# Side-chain replacements in a minibinder against a PqqD family protein

The starting design was a helical minibinder of 77 residues, set against a Nitrosomonas PqqD family protein of the HPr-rel-A system.

Target sequence: MIWVNNLISGFDGIYWYPNSSLLRIEEWDGEFTVFQPESGKTHFLNEMGLRILTVLDRSPATLEAICQELSAYFSLQLDAQFPGQIIRTLQRYEALGLITRVKENE

Starting binder: MKTFKEQFGDDGLKILKEILQQAIDDPEEVLMTDEAFDIFVGLRKILKEKPPEDLTEEEKEAAEILRKIMRIMRRNR

Predicted starting complex, target first:
């Protein structure tokens, strides 16, 4: 799959890291409640959203790598809109304090 | 199994109602304490393990409040 180079290249060299904060997670009919004790914030994630956190917990990753892992895990055929959906999710998770971006030293 | 009232006292239902009001006001910014989250977990366990006919009236009310909270927060995801 050839990605739209503009969007992917805009995140070149950016790695996403999980926040090391303790999380409490409870499953609810295929969805997940994620509670952050430090802030008091509670979030509802679907399986894809939880999978993103799982991928990053194993290894920090770029947007491209995350998209590839999700495509493989869920057997998705990637389209041009998928990276945009994932980056919006990553930006949301960063704003919620669940993950942090780190740019490579260049 | 202890009832919802026996586990969480008079404050259990009050806390659930406060969380529901938070969800109504801003579904994207619901704040809980560890105690509030423990109530969610405890209530879910009661609802999974007790037959519906064995639920107390308070447990039935708590279950409805929980369902409303979940629906609101889920819809805005």
């Amino acid at each position: 799959m050839i990605w739209v180079n503009n969007l992917i290249s805009g995140f070149d060299g950016i790695y996403w890291y999980p926040n090391s904060s303790l999380l409490r997670i409870e499953e609810w009919d295929g969805e997940f409640t994620v509670f952050q004790p430090e802030s008091g914030k509670t979030h509802f994630l679907n399986e894809m959203g939880l999978r993103i956190l799982t991928v990053l917990d194993r290894s920090p990753a770029t947007l491209e790598a995350i998209c590839q892992e999700l495509s493989a895990y869920f057997s998705l055929q990637l389209d041009a809109q998928f990276p945009g959906q994932i980056i919006r999710t990553l930006q949301r998770y960063e704003a919620l304090g669940l993950i942090t971006r780190v740019k490579e030293n260049e | 199994m202890k009832t919802f009232k026996e586990q969480f006292g008079d404050d259990g239902l009050k806390i659930l109602k406060e969380i529901l009001q938070q969800a109504i006001d801003d579904p994207e910014e619901v704040l809980m304490t560890d105690e509030a989250f423990d109530i969610f977990v405890g209530l879910r366990k009661i609802l999974k393990e007790k037959p519906p006919e064995d639920l107390t009236e308070e447990e039935k009310e708590a279950a409805e409040i929980l369902r409303k909270i979940m629906r609101i927060m889920r819809r805005n995801r």

The binder lay across the target's strands. Its loop residues Val30 and Met32 made backbone hydrogen bonds with target Thr42 and Gly40. Helix 3 formed salt bridges to target Arg24 and Glu27, while helix 4 covered target Trp28 and Phe44 and paired with Glu31.

All structures and binding outcomes here were computed, not measured. Each step was compared with the parent, meaning the best design up to that point.

## Step 1: glycine in place of Asp34, phenylalanine in place of Arg74

Once these replacements entered helices 3 and 4, predicted binding was about the same, and the parent stayed. Salt bridges to target Arg24 and Glu31 disappeared. In a shifted pose, Phe74 lay against target Glu31, Phe32 and Phe44, and binder Met32 moved its backbone bonding from Gly40 to Thr42. The new contacts may have offset the lost charge pairs.

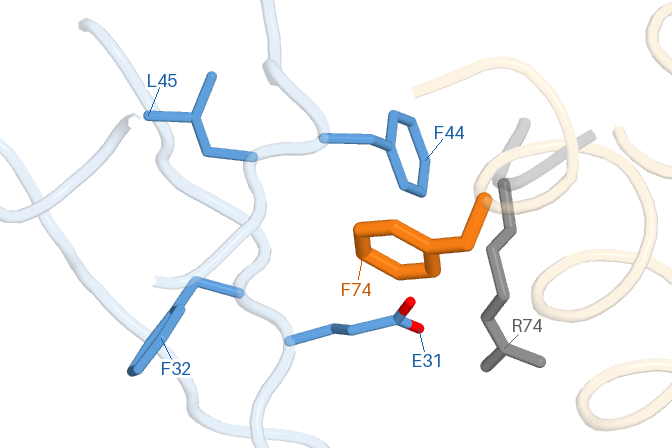
Phenylalanine in place of Arg74 near target Glu31, Phe32 and Phe44, with the old side chain gray, the new one orange and target residues blue. Here and below, any dashes link polar atoms that lie close in one sampled model; the discussion ignores those that don't recur across predictions.

## Step 2: glutamate in place of Met32 and Val41

Bearing both glutamates, the binder was predicted to bind less strongly and was dropped. Loop residue Met32 had rested on target Phe35 and Thr42, while Val41 in helix 3 had grazed Arg24 and Glu26. No reliable pose emerged. Charge on a hydrophobic patch, or repulsion from Glu26, could have been responsible.

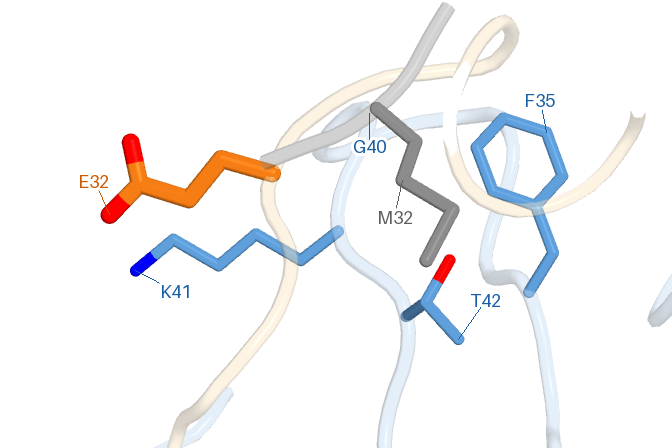
Glutamate in place of Met32, with target Phe35, Gly40, Lys41 and Thr42.

## Step 3: valine in place of Met70

With valine in helix 4, the modelled binder held the target about as firmly, so the parent remained. Like methionine, valine touched target Trp28 and Phe44, although binder Leu31 lost contact with Lys41. A smaller hydrophobic side chain apparently served these aromatic rings adequately.

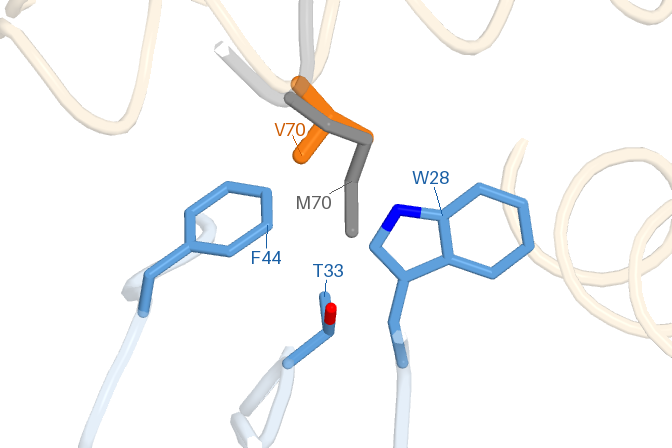
Valine in place of Met70, with target Trp28, Thr33 and Phe44.

## Step 4: arginine in place of Phe40, methionine in place of Arg74

Carrying this pair, the binder was expected to bind less readily and was set aside. Phe40 in helix 3 had only brushed target Trp28, and Arg74 had paired with Glu31. The variant's placement was uncertain. Since step 1 had tolerated losing that salt bridge, its removal alone was an incomplete explanation.

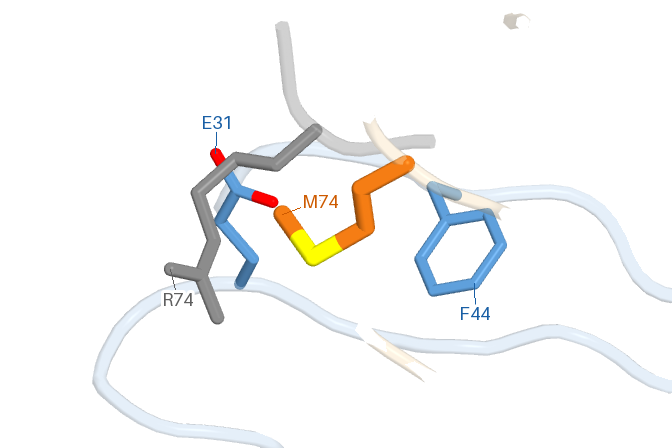
Methionine in place of Arg74, with target Glu31 and Phe44.

## Step 5: methionine in place of Arg44

Next to the parent, this helix 3 variant was predicted to bind better, and it became the new parent. Arg44 had leaned on target Trp28 and bonded to both the side chain and backbone of Glu27. Methionine kept the Trp28 contact, binder Leu47 joined it, and binder Lys48 took over the bonds to Glu27. Binder Asp34 lost its salt bridge to Arg24. The gain plausibly came from more hydrophobic cover for the tryptophan while Glu27 still had a partner.

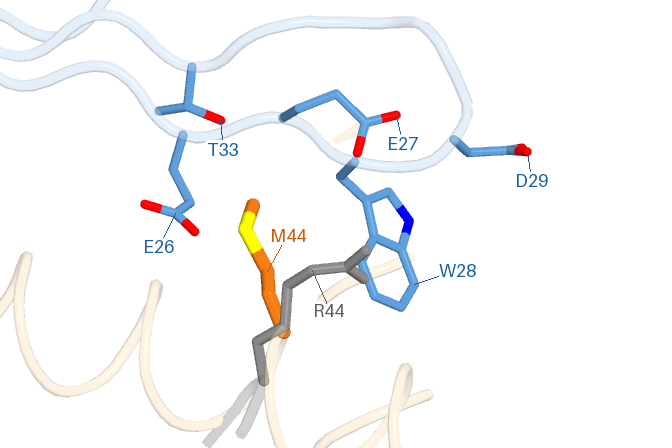
Methionine in place of Arg44, with target Glu26, Glu27 and Trp28.

## Step 6: isoleucine in place of Phe40, tyrosine in place of Arg74

These replacements lowered predicted affinity sharply and were discarded. In the parent, Phe40 skimmed target Thr33, and Arg74 met Glu31 and Phe44. The variant could not be placed reliably. As in step 4, the ring at binder position 40 and the charge at 74 vanished together, leaving their effects inseparable.

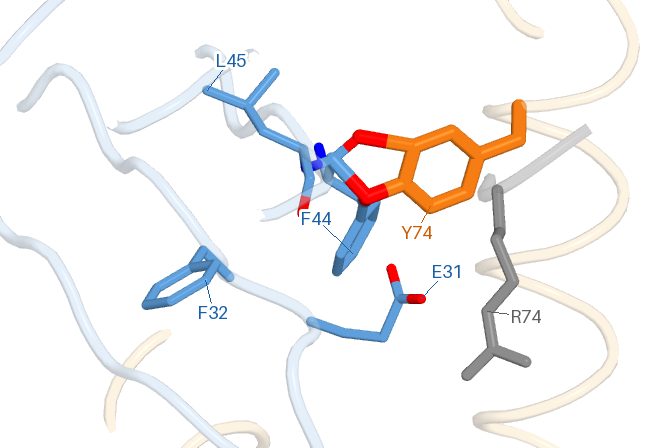
Tyrosine in place of Arg74, with target Glu31, Phe32 and Phe44.

## Step 7: asparagine in place of Met32, histidine in place of Met70

Once both were introduced, the binder became much weaker in the prediction, and the parent stayed. Met32 had covered target Phe35 and Thr42, and Met70 had covered Trp28 and Phe44. No dependable pose remained, perhaps because polar side chains suited these largely hydrophobic surfaces poorly.

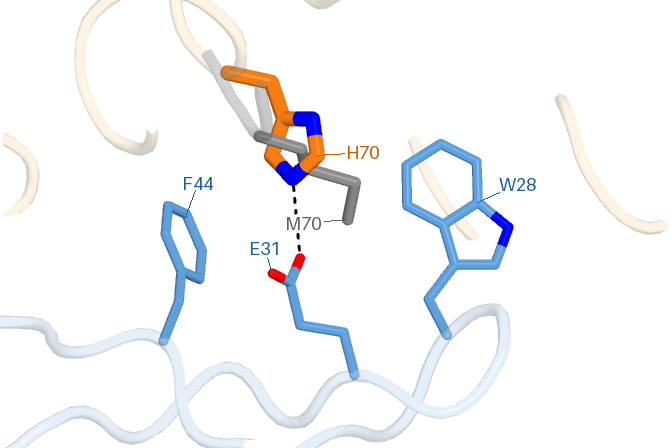
Histidine in place of Met70, with target Trp28, Glu31 and Phe44.

## Step 8: serine in place of Glu29, glutamine in place of Arg77

Bearing these loop replacements, the binder bound with roughly unchanged predicted strength, so neither was kept. Serine, like glutamate, only grazed target Lys41. Gln77 retained arginine's contact with target Phe44 and added a hydrogen bond to its backbone. Binder Asp34 regained Arg24, but Val30 and Lys48 lost hydrogen bonds to the target, so gains and losses seemed to cancel.

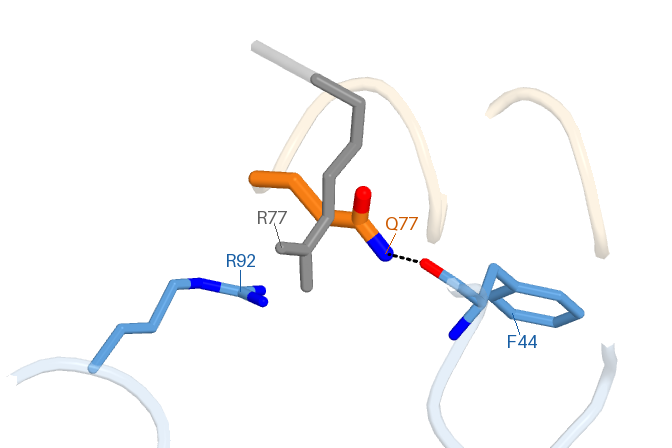
Glutamine in place of Arg77 near target Phe44 and Arg92, with the old binder laid onto the new pose.

## Step 9: glutamine in place of Leu31, valine in place of Phe37

With this pair, the binder was predicted to hold the target far less firmly and was abandoned. Loop residue Leu31 had lain against target Gly40 and Lys41, and Phe37 in helix 3 had spanned Arg24, Thr33 and Phe35. Modelling gave no trustworthy arrangement. Valine was probably too small to replace the ring, though the polar glutamine may also have mattered.

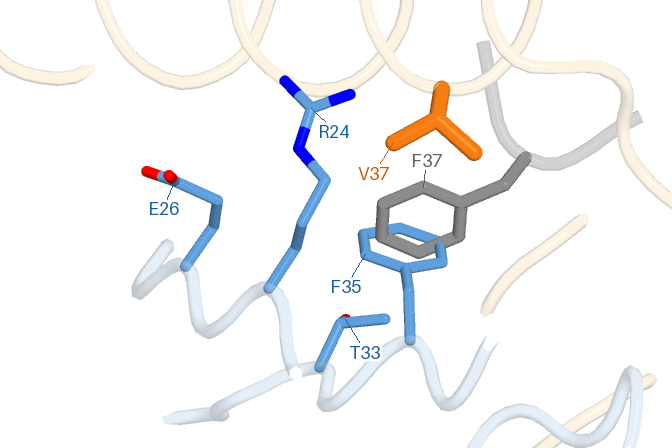
Valine in place of Phe37, with target Arg24, Thr33 and Phe35.

## Step 10: histidine in place of Asn76

Given histidine at the end of helix 4, the binder was expected to bind more readily and became the parent. Asparagine had made no lasting target contact, whereas His76 hydrogen-bonded through its backbone to target Arg92. Binder Glu29 settled against Lys41, and Lys48 lost its bond to the Glu27 backbone. The ring had no evident partner, so its benefit may have been indirect.

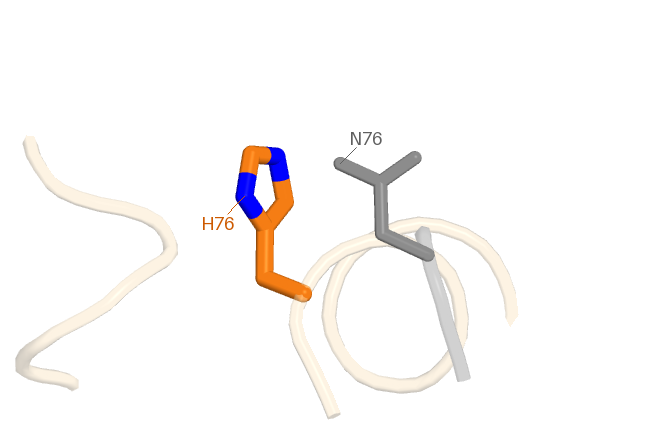
Histidine in place of Asn76, with the old binder laid onto the new pose and no target residue near enough to draw.

## Step 11: arginine in place of Lys60

Beside the parent, this helix 4 variant bound about equally well in the model and was not retained. Neither residue steadily touched the target, and the positive charge was conserved.

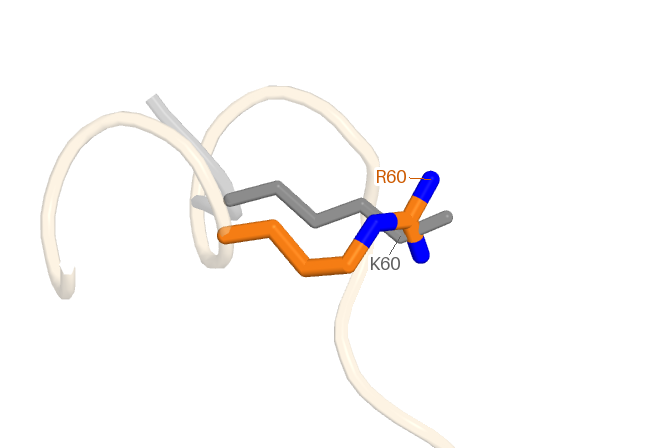
Arginine in place of Lys60, with no target residue near enough to draw.

## Step 12: lysine in place of Met32, glutamine in place of Asp38

Together, these replacements greatly lowered predicted affinity, and the parent stood. Met32 had touched target Thr42 and bonded to the Gly40 backbone, while Asp38 in helix 3 had paired with Arg24. The resulting pose was unreliable. Negative, neutral polar and positive residues at binder position 32 had now all accompanied losses, suggesting a hydrophobic preference, although none was tested alone.

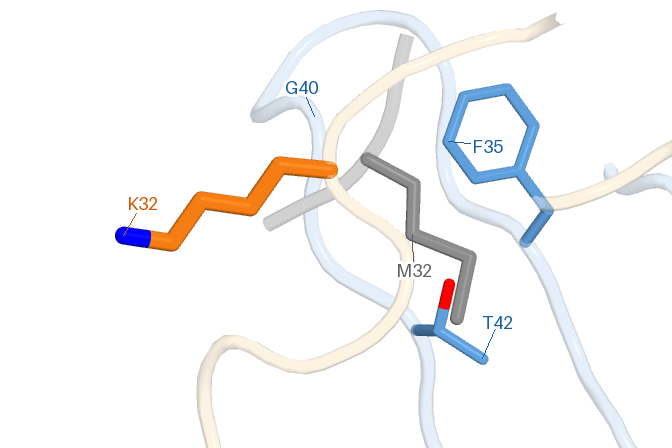
Lysine in place of Met32, with target Phe35, Gly40 and Thr42.

## Step 13: threonine in place of Val30, glutamate in place of Asp34

Once these were introduced, the binder became a tighter one in the prediction, and both were carried forward. Thr30 kept valine's backbone pairing with target Thr42 and added a bond from its own backbone to that residue. Glu34 kept aspartate's contact with target Phe35 and restored the Arg24 salt bridge, perhaps through its longer reach. Nearby, binder Glu28 engaged target His43 and Arg92, and Glu29 paired with Lys41. The loop appeared better seated, but neither replacement could be credited separately.

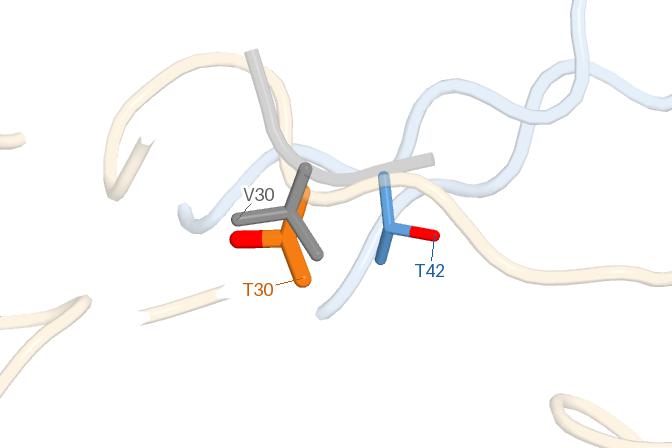
Threonine in place of Val30, with target Thr42.

## Step 14: glutamate in place of Asp11, glutamine in place of Arg77

Bearing this pair, the binder was predicted to bind less strongly and was dropped. Position 11, in helix 2, had no steady target contact before or after. Arg77 had by now formed a salt bridge with target Glu31 while touching Phe44; glutamine instead bonded to the backbones of Thr42 and Phe44. Binder Glu28 also lost His43 and Arg92. The forfeited charge pairs may have outweighed the new bonds.

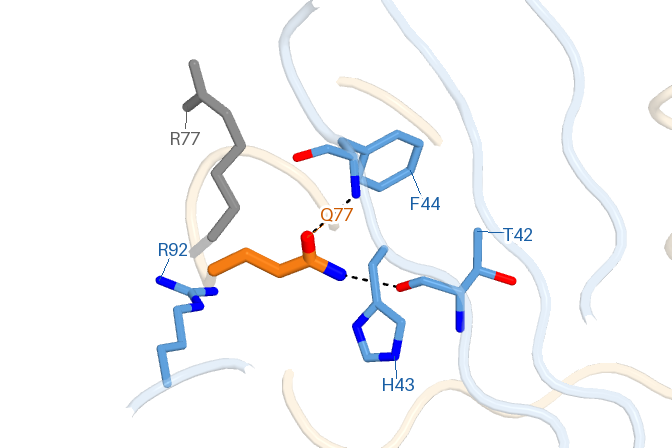
Glutamine in place of Arg77 near target Thr42, His43 and Phe44, with the old binder laid onto the new pose.

## Step 15: glutamine in place of Met70, leucine in place of Arg77

With these replacements, the modelled binder held the target much less firmly, and the parent remained. The pose shifted. Gln70 kept target Phe44 but lost Trp28, while Leu77 left Glu31 and Phe44 for target Met48, Ile86 and Thr89. Binder Glu28 and Glu29 lost contacts too. Leucine's new hydrophobic neighbours apparently could not compensate for the disrupted site.

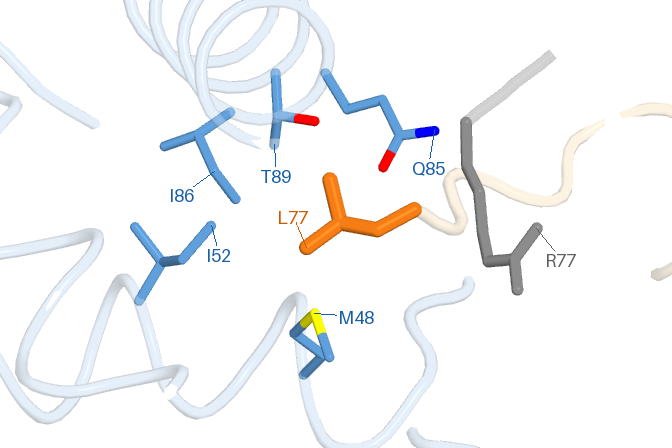
Leucine in place of Arg77 near target Met48, Ile86 and Thr89, with the old binder laid onto the new pose.

## Step 16: tyrosine in place of Glu29 and Met44

Carrying both tyrosines, the binder was expected to bind far less readily and was discarded. Glu29 had paired with target Lys41 and touched His43 and Leu96, while Met44 had rested on Trp28. No convincing pose was found. The lost salt bridge or crowding by either ring could have contributed.

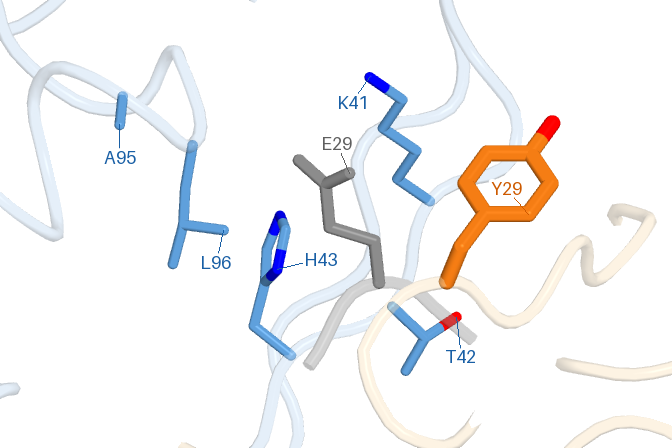
Tyrosine in place of Glu29 near target Lys41, His43 and Leu96, with the variant laid onto the earlier design's pose.

## Step 17: tyrosine in place of Phe40, glutamine in place of Arg77

Next to the parent, this variant was predicted to bind better, and both replacements were kept. Tyr40 preserved the ring's contact with target Thr33 and added a hydrogen bond to it. Gln77 exchanged the Glu31 salt bridge for a hydrogen bond, lay along target Phe44, Leu45 and Asn46, and bonded to the Asn46 backbone. Binder Met44 reached Glu26, while Leu66 left Trp28. Gln77 had also appeared in an unchanged and a weaker variant, so its value probably depended on context. Tyr40 was never tested alone.

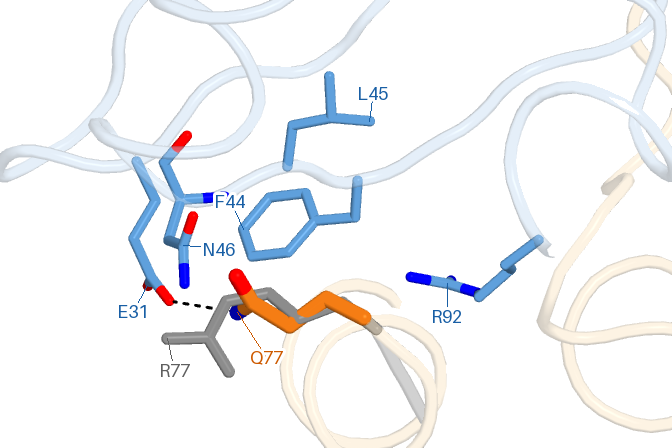
Glutamine in place of Arg77, with target Glu31, Phe44, Leu45 and Asn46.

## What this target wants from a binder

The best design came from step 17 and carried Thr30, Glu34, Tyr40, Met44, His76 and Gln77. Its interface was modelled with confidence, and its predicted binding was far better than the starting design's.

Final binder: MKTFKEQFGDDGLKILKEILQQAIDDPEETLMTEEAFDIYVGLMKILKEKPPEDLTEEEKEAAEILRKIMRIMRRHQ

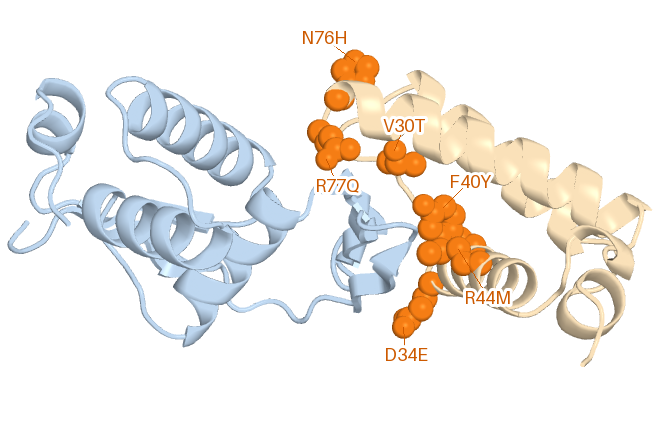
The final complex, with the target pale blue, the binder pale orange and side chains that differ from the start as orange spheres.

The predictions favored a binder loop whose backbone paired with target Gly40 and Thr42, with Thr30 and hydrophobic Leu31 and Met32. Acidic residues at binder positions 28 and 29 met target Arg92 and Lys41, and those at 34 and 38 met Arg24. Binder Lys48 and Arg74 answered target Glu27 and Glu31.

They also favored hydrophobic cover for target Trp28 and Phe44, supplied by binder Met44, Leu47, Met70 and Met73, with valine tolerated at 70. The best design had aromatic rings at binder positions 37 and 40, histidine at 76 and a hydrogen-bonding side chain at 77.

The predictions argued against polar or charged residues at binder positions 31, 32 and 70, removing the rings at 37 or 40, and tyrosines at 29 and 44. Each of these warnings came from paired replacements, so it was less certain for any one position.